Q: The target is a winged helix-turn-helix transcriptional regulator from Limosilactobacillus.

Target sequence: MLSNNEIENIRAFNRQYTQVLGVLNKRTFDTDLTWPEGRILIEVGVNHLDTPMAVTKALKLDKSYASRTIKKLVDKKILKKTPSPTDSRSINISLTKYGEKVFNDINQKSNDLIKKMIEGLSPAEQDKYFESIQTINKLLFKKGNE

Starting minibinder sequence: GKEIKRLAEEVEEILEYVKNNDLSLEEARRNARKIRDILKEMKRVLREAGASEDAVLDVVDEQIDLAIPVGALFLAPYDFNEIIHQ

The predicted pose of the binder on its target:
Amino acid sequence: MLSNNEIENIRAFNRQYTQVLGVLNKRTFDTDLTWPEGRILIEVGVNHLDTPMAVTKALKLDKSYASRTIKKLVDKKILKKTPSPTDSRSINISLTKYGEKVFNDINQKSNDLIKKMIEGLSPAEQDKYFESIQTINKLLFKKGNE
Amino acid sequence: GKEIKRLAEEVEEILEYVKNNDLSLEEARRNARKIRDILKEMKRVLREAGASEDAVLDVVDEQIDLAIPVGALFLAPYDFNEIIHQ
């Protein structure tokens, strides 16, 4: 069980790391998307979430707020809605061609951010950083790594 | 109107404070409750002015959009959502 000091250190890391990642900015990079809008777009694109309920559960959002935010992405022509083929009273969501373009742009900028963040590290330090991330992923984020 | 602008500025001031300070969990919860109360006041002011429910939610959602990423720094995301939607 972690001590209070160790917990405080983790919280300090989280605060600094989120600032470096730019997730506290009003917009997602130089797009016109707010951060929650950008996060929904990323999750739909990466994890192929195809319903508003899936988005709500994955991001632990308030259901009404998530529905309105998805509507904003549809209004921006980034997402599209189609009736569910298995339940005519529910809807599917997916990326439009423009949404795929925005998604790819965000991915590229995310990659560039990581490269910039670590460019001042030596090669040995970059390896250690990546190994630390792999350890965190294994301990906290189960991506089918066995 | 001008009252809504002041309330929005109060939310942004709280978010800026949270971003720049090491808050205890209790301090973080207090600031989430302040944001919740400001959002409720925004809804009340807009409804009294005759705004449609869609217009009310659009204004409030602009503030929630700003608050969610900051809230994740100090509260579990669903704890933040629970507080601001109370």

A: All structures and outcomes here are computed predictions, with no binding measurements behind them.

Q: What do K19F in the binder's first helix and L73M in its third do?

A: Predicted binding is about the same, so the starting sequence remains the working design. Lys19 rests against the target's Leu24, and Phe19 reaches Arg15 as well. Leu73 touches the target's Thr18 and Leu24, whereas Met73 keeps only Thr18. The binder's Pro69 also gains contact with the target's Val23. These gains and losses may offset each other.

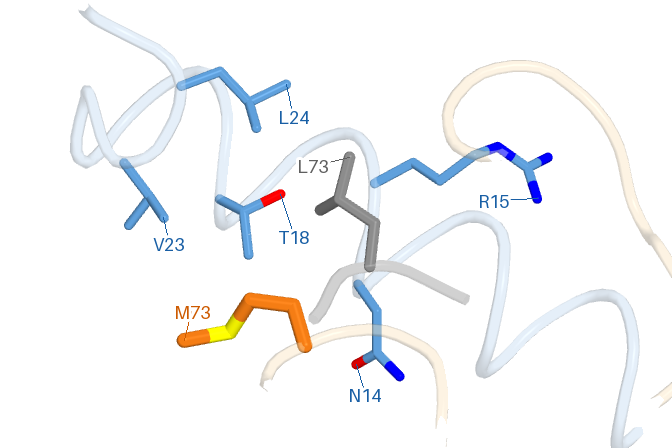
L73M, with the old side chain gray, the new one orange and target residues, including Thr18 and Leu24, blue. Dashes in these pictures mark polar contacts in a single prediction; the discussion ignores those that don't recur across predictions.

Q: What about I68L, in the third helix?

A: It is expected to make little difference, and Ile68 stays. Isoleucine lies against the target's Pro36 and Tyr65, while leucine, equally hydrophobic but branched differently, meets only Tyr65.

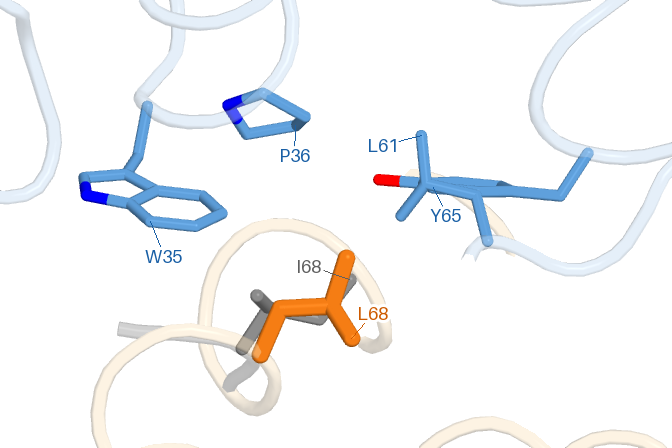
I68L beside the target's Trp35, Pro36, Leu61 and Tyr65.

Q: And D65E with L66I, in the same helix?

A: This mutant is far less likely to bind, by the model. The binder's Asp65 hydrogen-bonds to the target's Thr34 and Tyr65 and fits against Pro36, while Leu66 leans on the target's Lys26. After the substitutions, the binder cannot be placed reliably. Glutamate's extra length may spoil those hydrogen bonds, but the isoleucine could also be responsible.

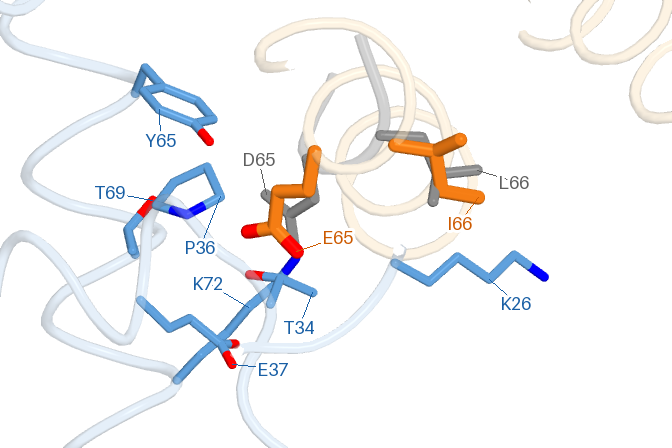
D65E and L66I among target residues including Lys26, Thr34, Pro36 and Tyr65.

Q: How does H85F, in the fourth helix, fare?

A: It is expected to help, and it enters the working design. His85 contacts only the target's Asp62, whereas Phe85 also meets Tyr65. The larger, nonpolar ring probably suits that tyrosine's aromatic surface. The gain comes even though the binder's Asp65 loses its hydrogen bond to the target's Thr34.

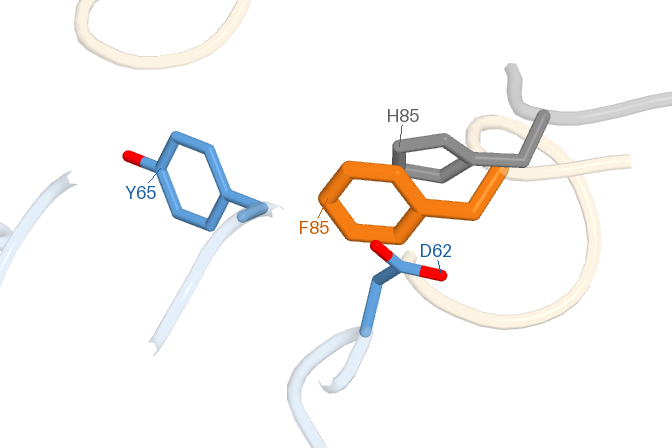
H85F with the target's Asp62 and Tyr65.

Q: What happens with L23V, in the loop after the first helix, and P69E, in the third helix?

A: The mutant is predicted to bind more weakly and is set aside. Val23 keeps leucine's backbone hydrogen bond to the target's Arg11. Glu69 keeps proline's contact with the target's Trp35 and adds a salt bridge to Arg39. The contacts do not explain the decline.

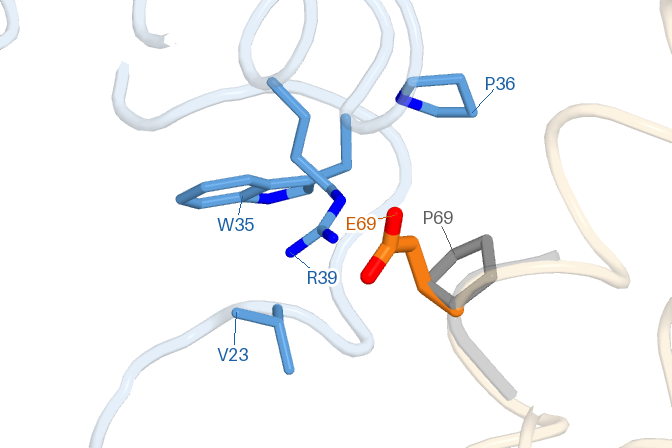
P69E near the target's Val23, Trp35, Pro36 and Arg39.

Q: Back in the fourth helix, what does F85S do?

A: It is expected to hurt, so Phe85 stays. The ring lies against the target's Asp62 and Tyr65, but the small, polar serine only grazes Asp62. Histidine and serine both miss Tyr65 and both trail phenylalanine, which suggests that reaching this tyrosine matters.

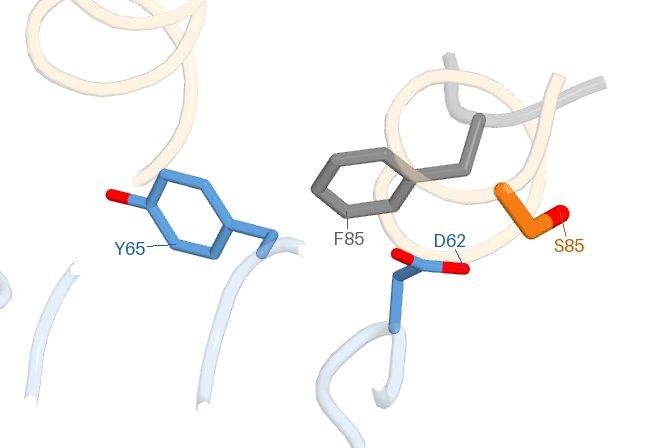
F85S with the target's Asp62 and Tyr65.

Q: What if D61T and D65F in the third helix come with Y78E in the fourth?

A: By the model, binding becomes much less likely. The binder's Asp61 forms salt bridges with the target's Arg68 and Lys72, its Asp65 hydrogen-bonds to the target's Tyr65, and its Tyr78 touches the target's Lys60. No dependable arrangement emerges for the mutant. Threonine lacks the charge and phenylalanine the hydrogen-bonding group those aspartates supply, a plausible cause, though no substitution is isolated.

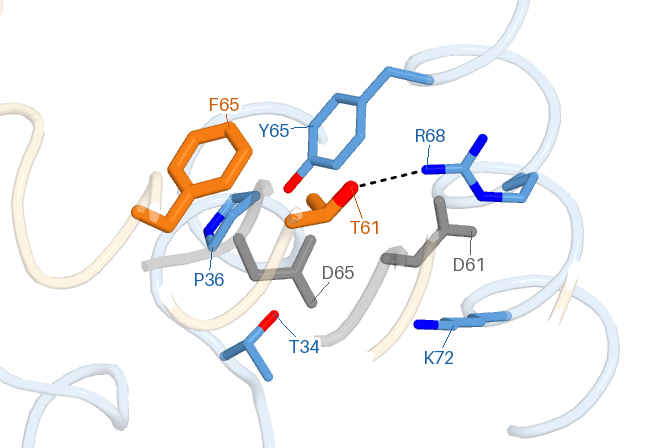
D65F and D61T with the target's Thr34, Pro36, Tyr65, Arg68 and Lys72.

Q: And D22E in the first loop with D61F in the third helix?

A: This mutant is predicted to bind far more weakly. Glu22 preserves aspartate's salt bridge to the target's Arg15. Phe61 lies against the target's Ser64, Tyr65 and Arg68 but gives up the salt bridges to Arg68 and Lys72. That loss seems the likelier cause, even though the binder's Asp58 and Asp65 now pair with those two charges.

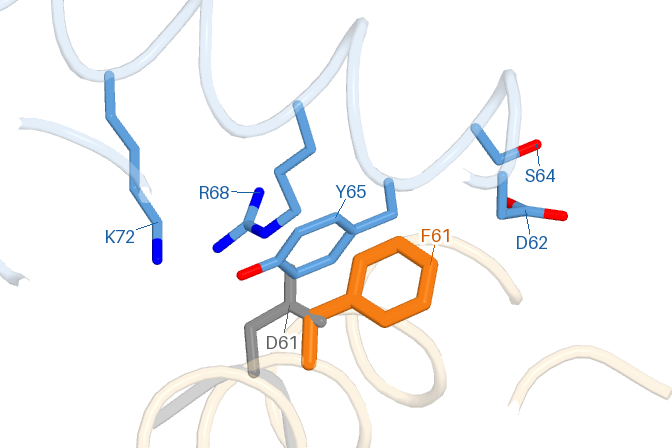
D61F among target residues including Ser64, Tyr65, Arg68 and Lys72.

Q: What comes of A32L in the second helix and L66Y in the third?

A: The mutant is predicted to bind far more tightly and becomes the working design. Tyr66 keeps leucine's contact with the target's Lys26 and adds a hydrogen bond to Arg27, which a leucine side chain cannot make. The binder's Glu12 and Glu62 gain salt bridges to the target's Lys26 and Arg27, respectively. Its Asp65 regains the hydrogen bond to the target's Thr34, while its Tyr78 leaves the target's Lys60. Neither Ala32 nor Leu32 contacts the target consistently, so tyrosine offers the more visible explanation, but their contributions cannot be separated.

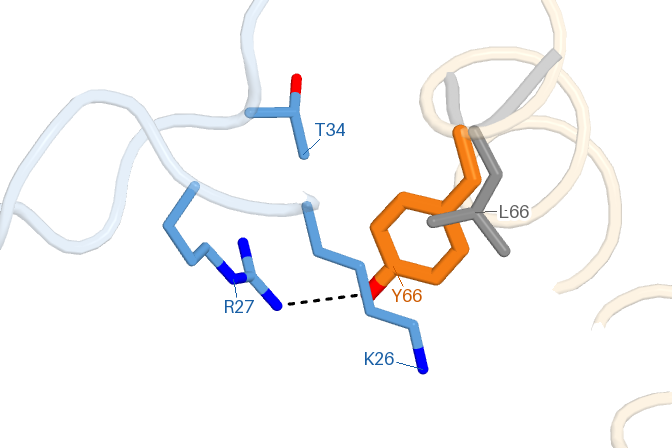
L66Y with the target's Lys26, Arg27 and Thr34.

Q: What about F74Y, in the third helix?

A: The mutant is about as likely to bind, by the model, and Phe74 stays. Phenylalanine only brushes the target's Arg11 and Arg15, and tyrosine only Arg11, with no evident partner for its hydroxyl.

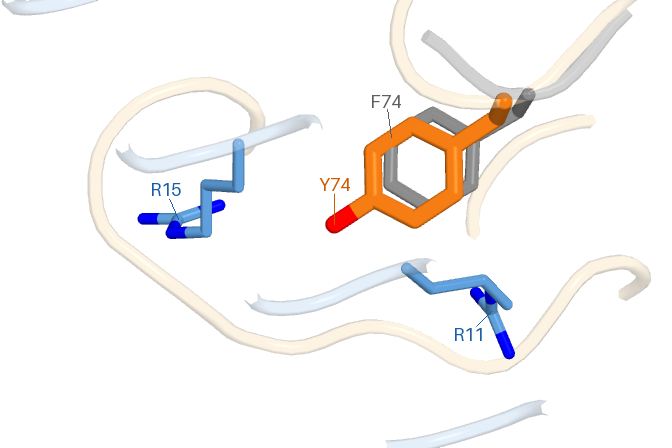
F74Y near the target's Arg11 and Arg15.

Q: How does E9K, in the first helix, compare?

A: Predicted binding is essentially unchanged, so Glu9 remains. Neither side chain has a lasting contact with the target, which probably explains why reversing the charge is tolerated.

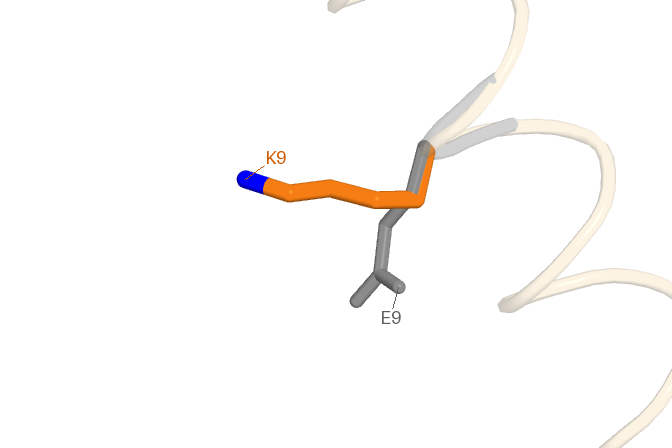
E9K, with no target residue near enough to draw.

Q: And N21E, in the first loop?

A: It is expected to be roughly neutral and is not kept. Asparagine and glutamate both merely skim the target's Arg15, and the added negative charge forms no salt bridge.

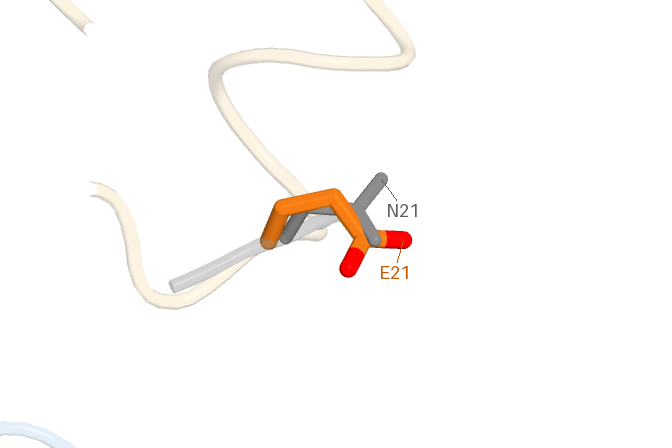
N21E, with no target residue within drawing range.

Q: What do D65I in the third helix and N81V and F85Y in the fourth do together?

A: They are expected to hurt greatly. In the working design, Asp65 hydrogen-bonds to the target's Thr34 and Tyr65, Asn81 to the backbone of the target's Lys60, and Phe85 meets the target's Asp62 and Tyr65. The mutant's position on the target is too uncertain to read new contacts. Replacing two hydrogen-bonding side chains with hydrocarbons may be the cause, though Tyr85 could contribute.

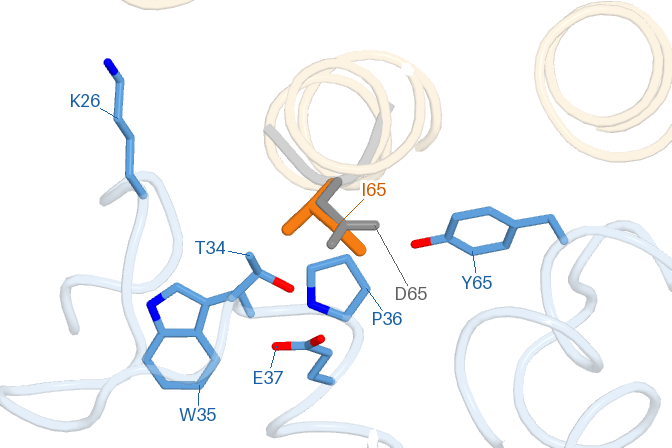
D65I overlaid on the earlier design's pose, with target residues including Thr34, Pro36 and Tyr65.

Q: What about D61E and D65N in the third helix with F85W in the fourth?

A: This mutant is predicted to bind much more weakly. Glu61 retains the salt bridges to the target's Arg68 and Lys72, and Trp85 still meets the target's Asp62 and Tyr65. Asn65 removes a negative charge near the target's Glu37 and hydrogen-bonds to Tyr65, but no longer to Thr34. The binder's Asp54 and Asp58 gain salt bridges to the target's Arg68, while its Glu62 and Tyr66 lose their bonds to the target's Arg27, and its Pro77 leaves the target's Lys60. Conservative substitutions may together shift the binder enough to disturb other contacts.

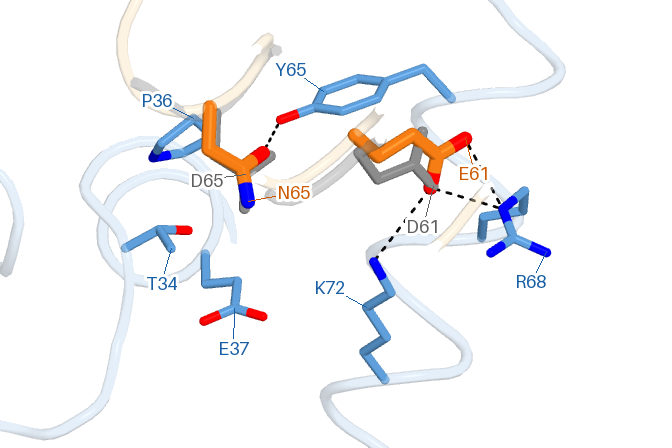
D65N and D61E with target residues including Thr34, Glu37, Tyr65, Arg68 and Lys72.

Q: And E12D, E48K and G71F, in the first, second and third helices respectively?

A: The mutant is more likely to bind, by the model, and all three join the working design. Asp12 keeps glutamate's salt bridge to the target's Lys26, and binder positions 48 and 71 make no consistent target contact before or after. The contacts leave this gain unexplained.

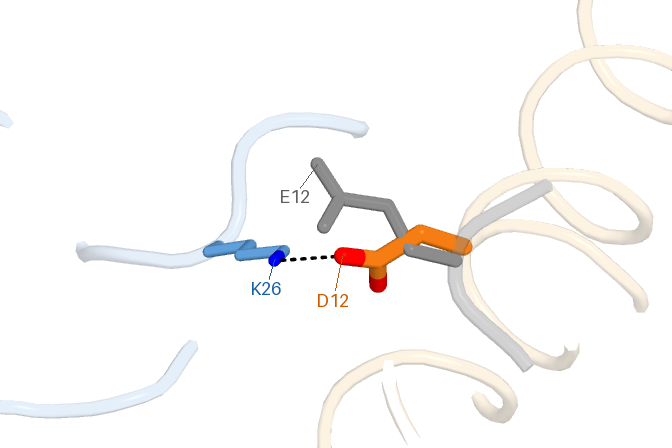
E12D with the target's Lys26.

Q: How do N20T in the first helix and D65W in the third fare?

A: They are expected to hurt badly and are dropped. Asn20 scarcely reaches the target's Gln19, whereas Asp65 hydrogen-bonds to the target's Thr34 and Tyr65 beside Pro36. No trustworthy bound arrangement is found for the mutant. A bulky tryptophan in that polar site is the likelier cause, although Thr20 cannot be excluded.

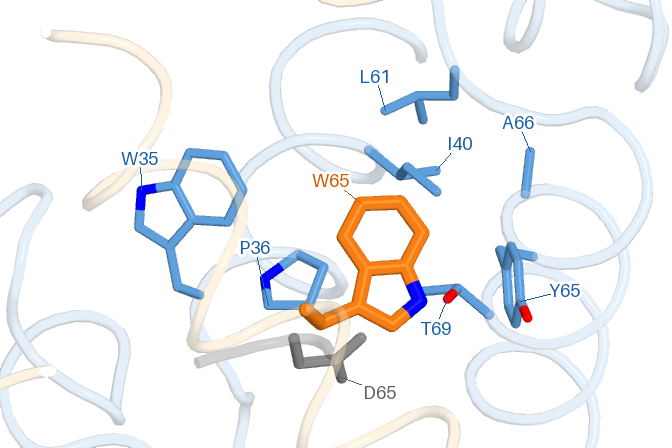
D65W among target residues including Trp35, Pro36 and Tyr65.

Q: Which design is best overall?

A: The one carrying E12D, A32L, E48K, L66Y, G71F and H85F. It is predicted to bind far more tightly than the start, and its interface is modelled with confidence.

Final sequence: GKEIKRLAEEVDEILEYVKNNDLSLEEARRNLRKIRDILKEMKRVLRKAGASEDAVLDVVDEQIDYAIPVFALFLAPYDFNEIIFQ

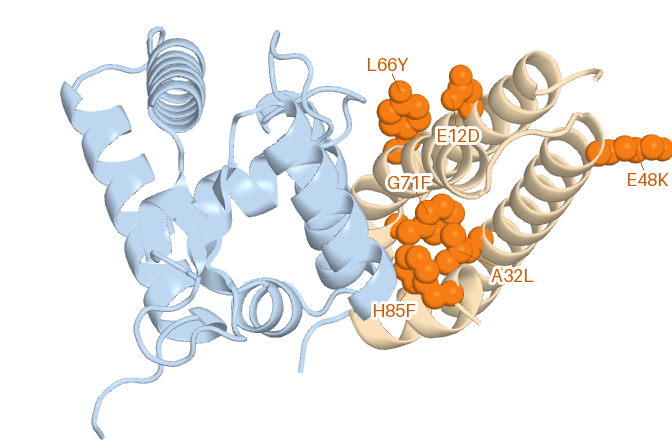
The final complex, with the target pale blue, the binder pale orange and side chains that differ from the start as orange spheres.

Q: What does this target want from a binder?

A: The predictions favor short acidic side chains on the binder's third helix: Asp61 facing the target's Arg68 and Lys72, and Asp65 hydrogen-bonding to the target's Thr34 and Tyr65. They also favor nonpolar packing around that tyrosine, supplied by the binder's Ile64, Ile68 and Phe85. The case for Phe85 is clearest because it rests on single substitutions.

The target's Lys26 and Arg27 appear best served by a tyrosine at binder position 66 and acids at 12 and 62. Further out, the binder's Asp22 pairs with the target's Arg11 and Arg15, its Leu73 covers the target's Thr18 and Leu24, and its Asn81 hydrogen-bonds to the backbone of the target's Lys60.

The predictions argue against a small polar residue at binder position 85, against L23V with P69E, and most strongly against replacing Asp61 or Asp65. Every mutant lacking either aspartate is predicted to bind far more weakly, even with a similar side chain in its place, though each also carries other substitutions.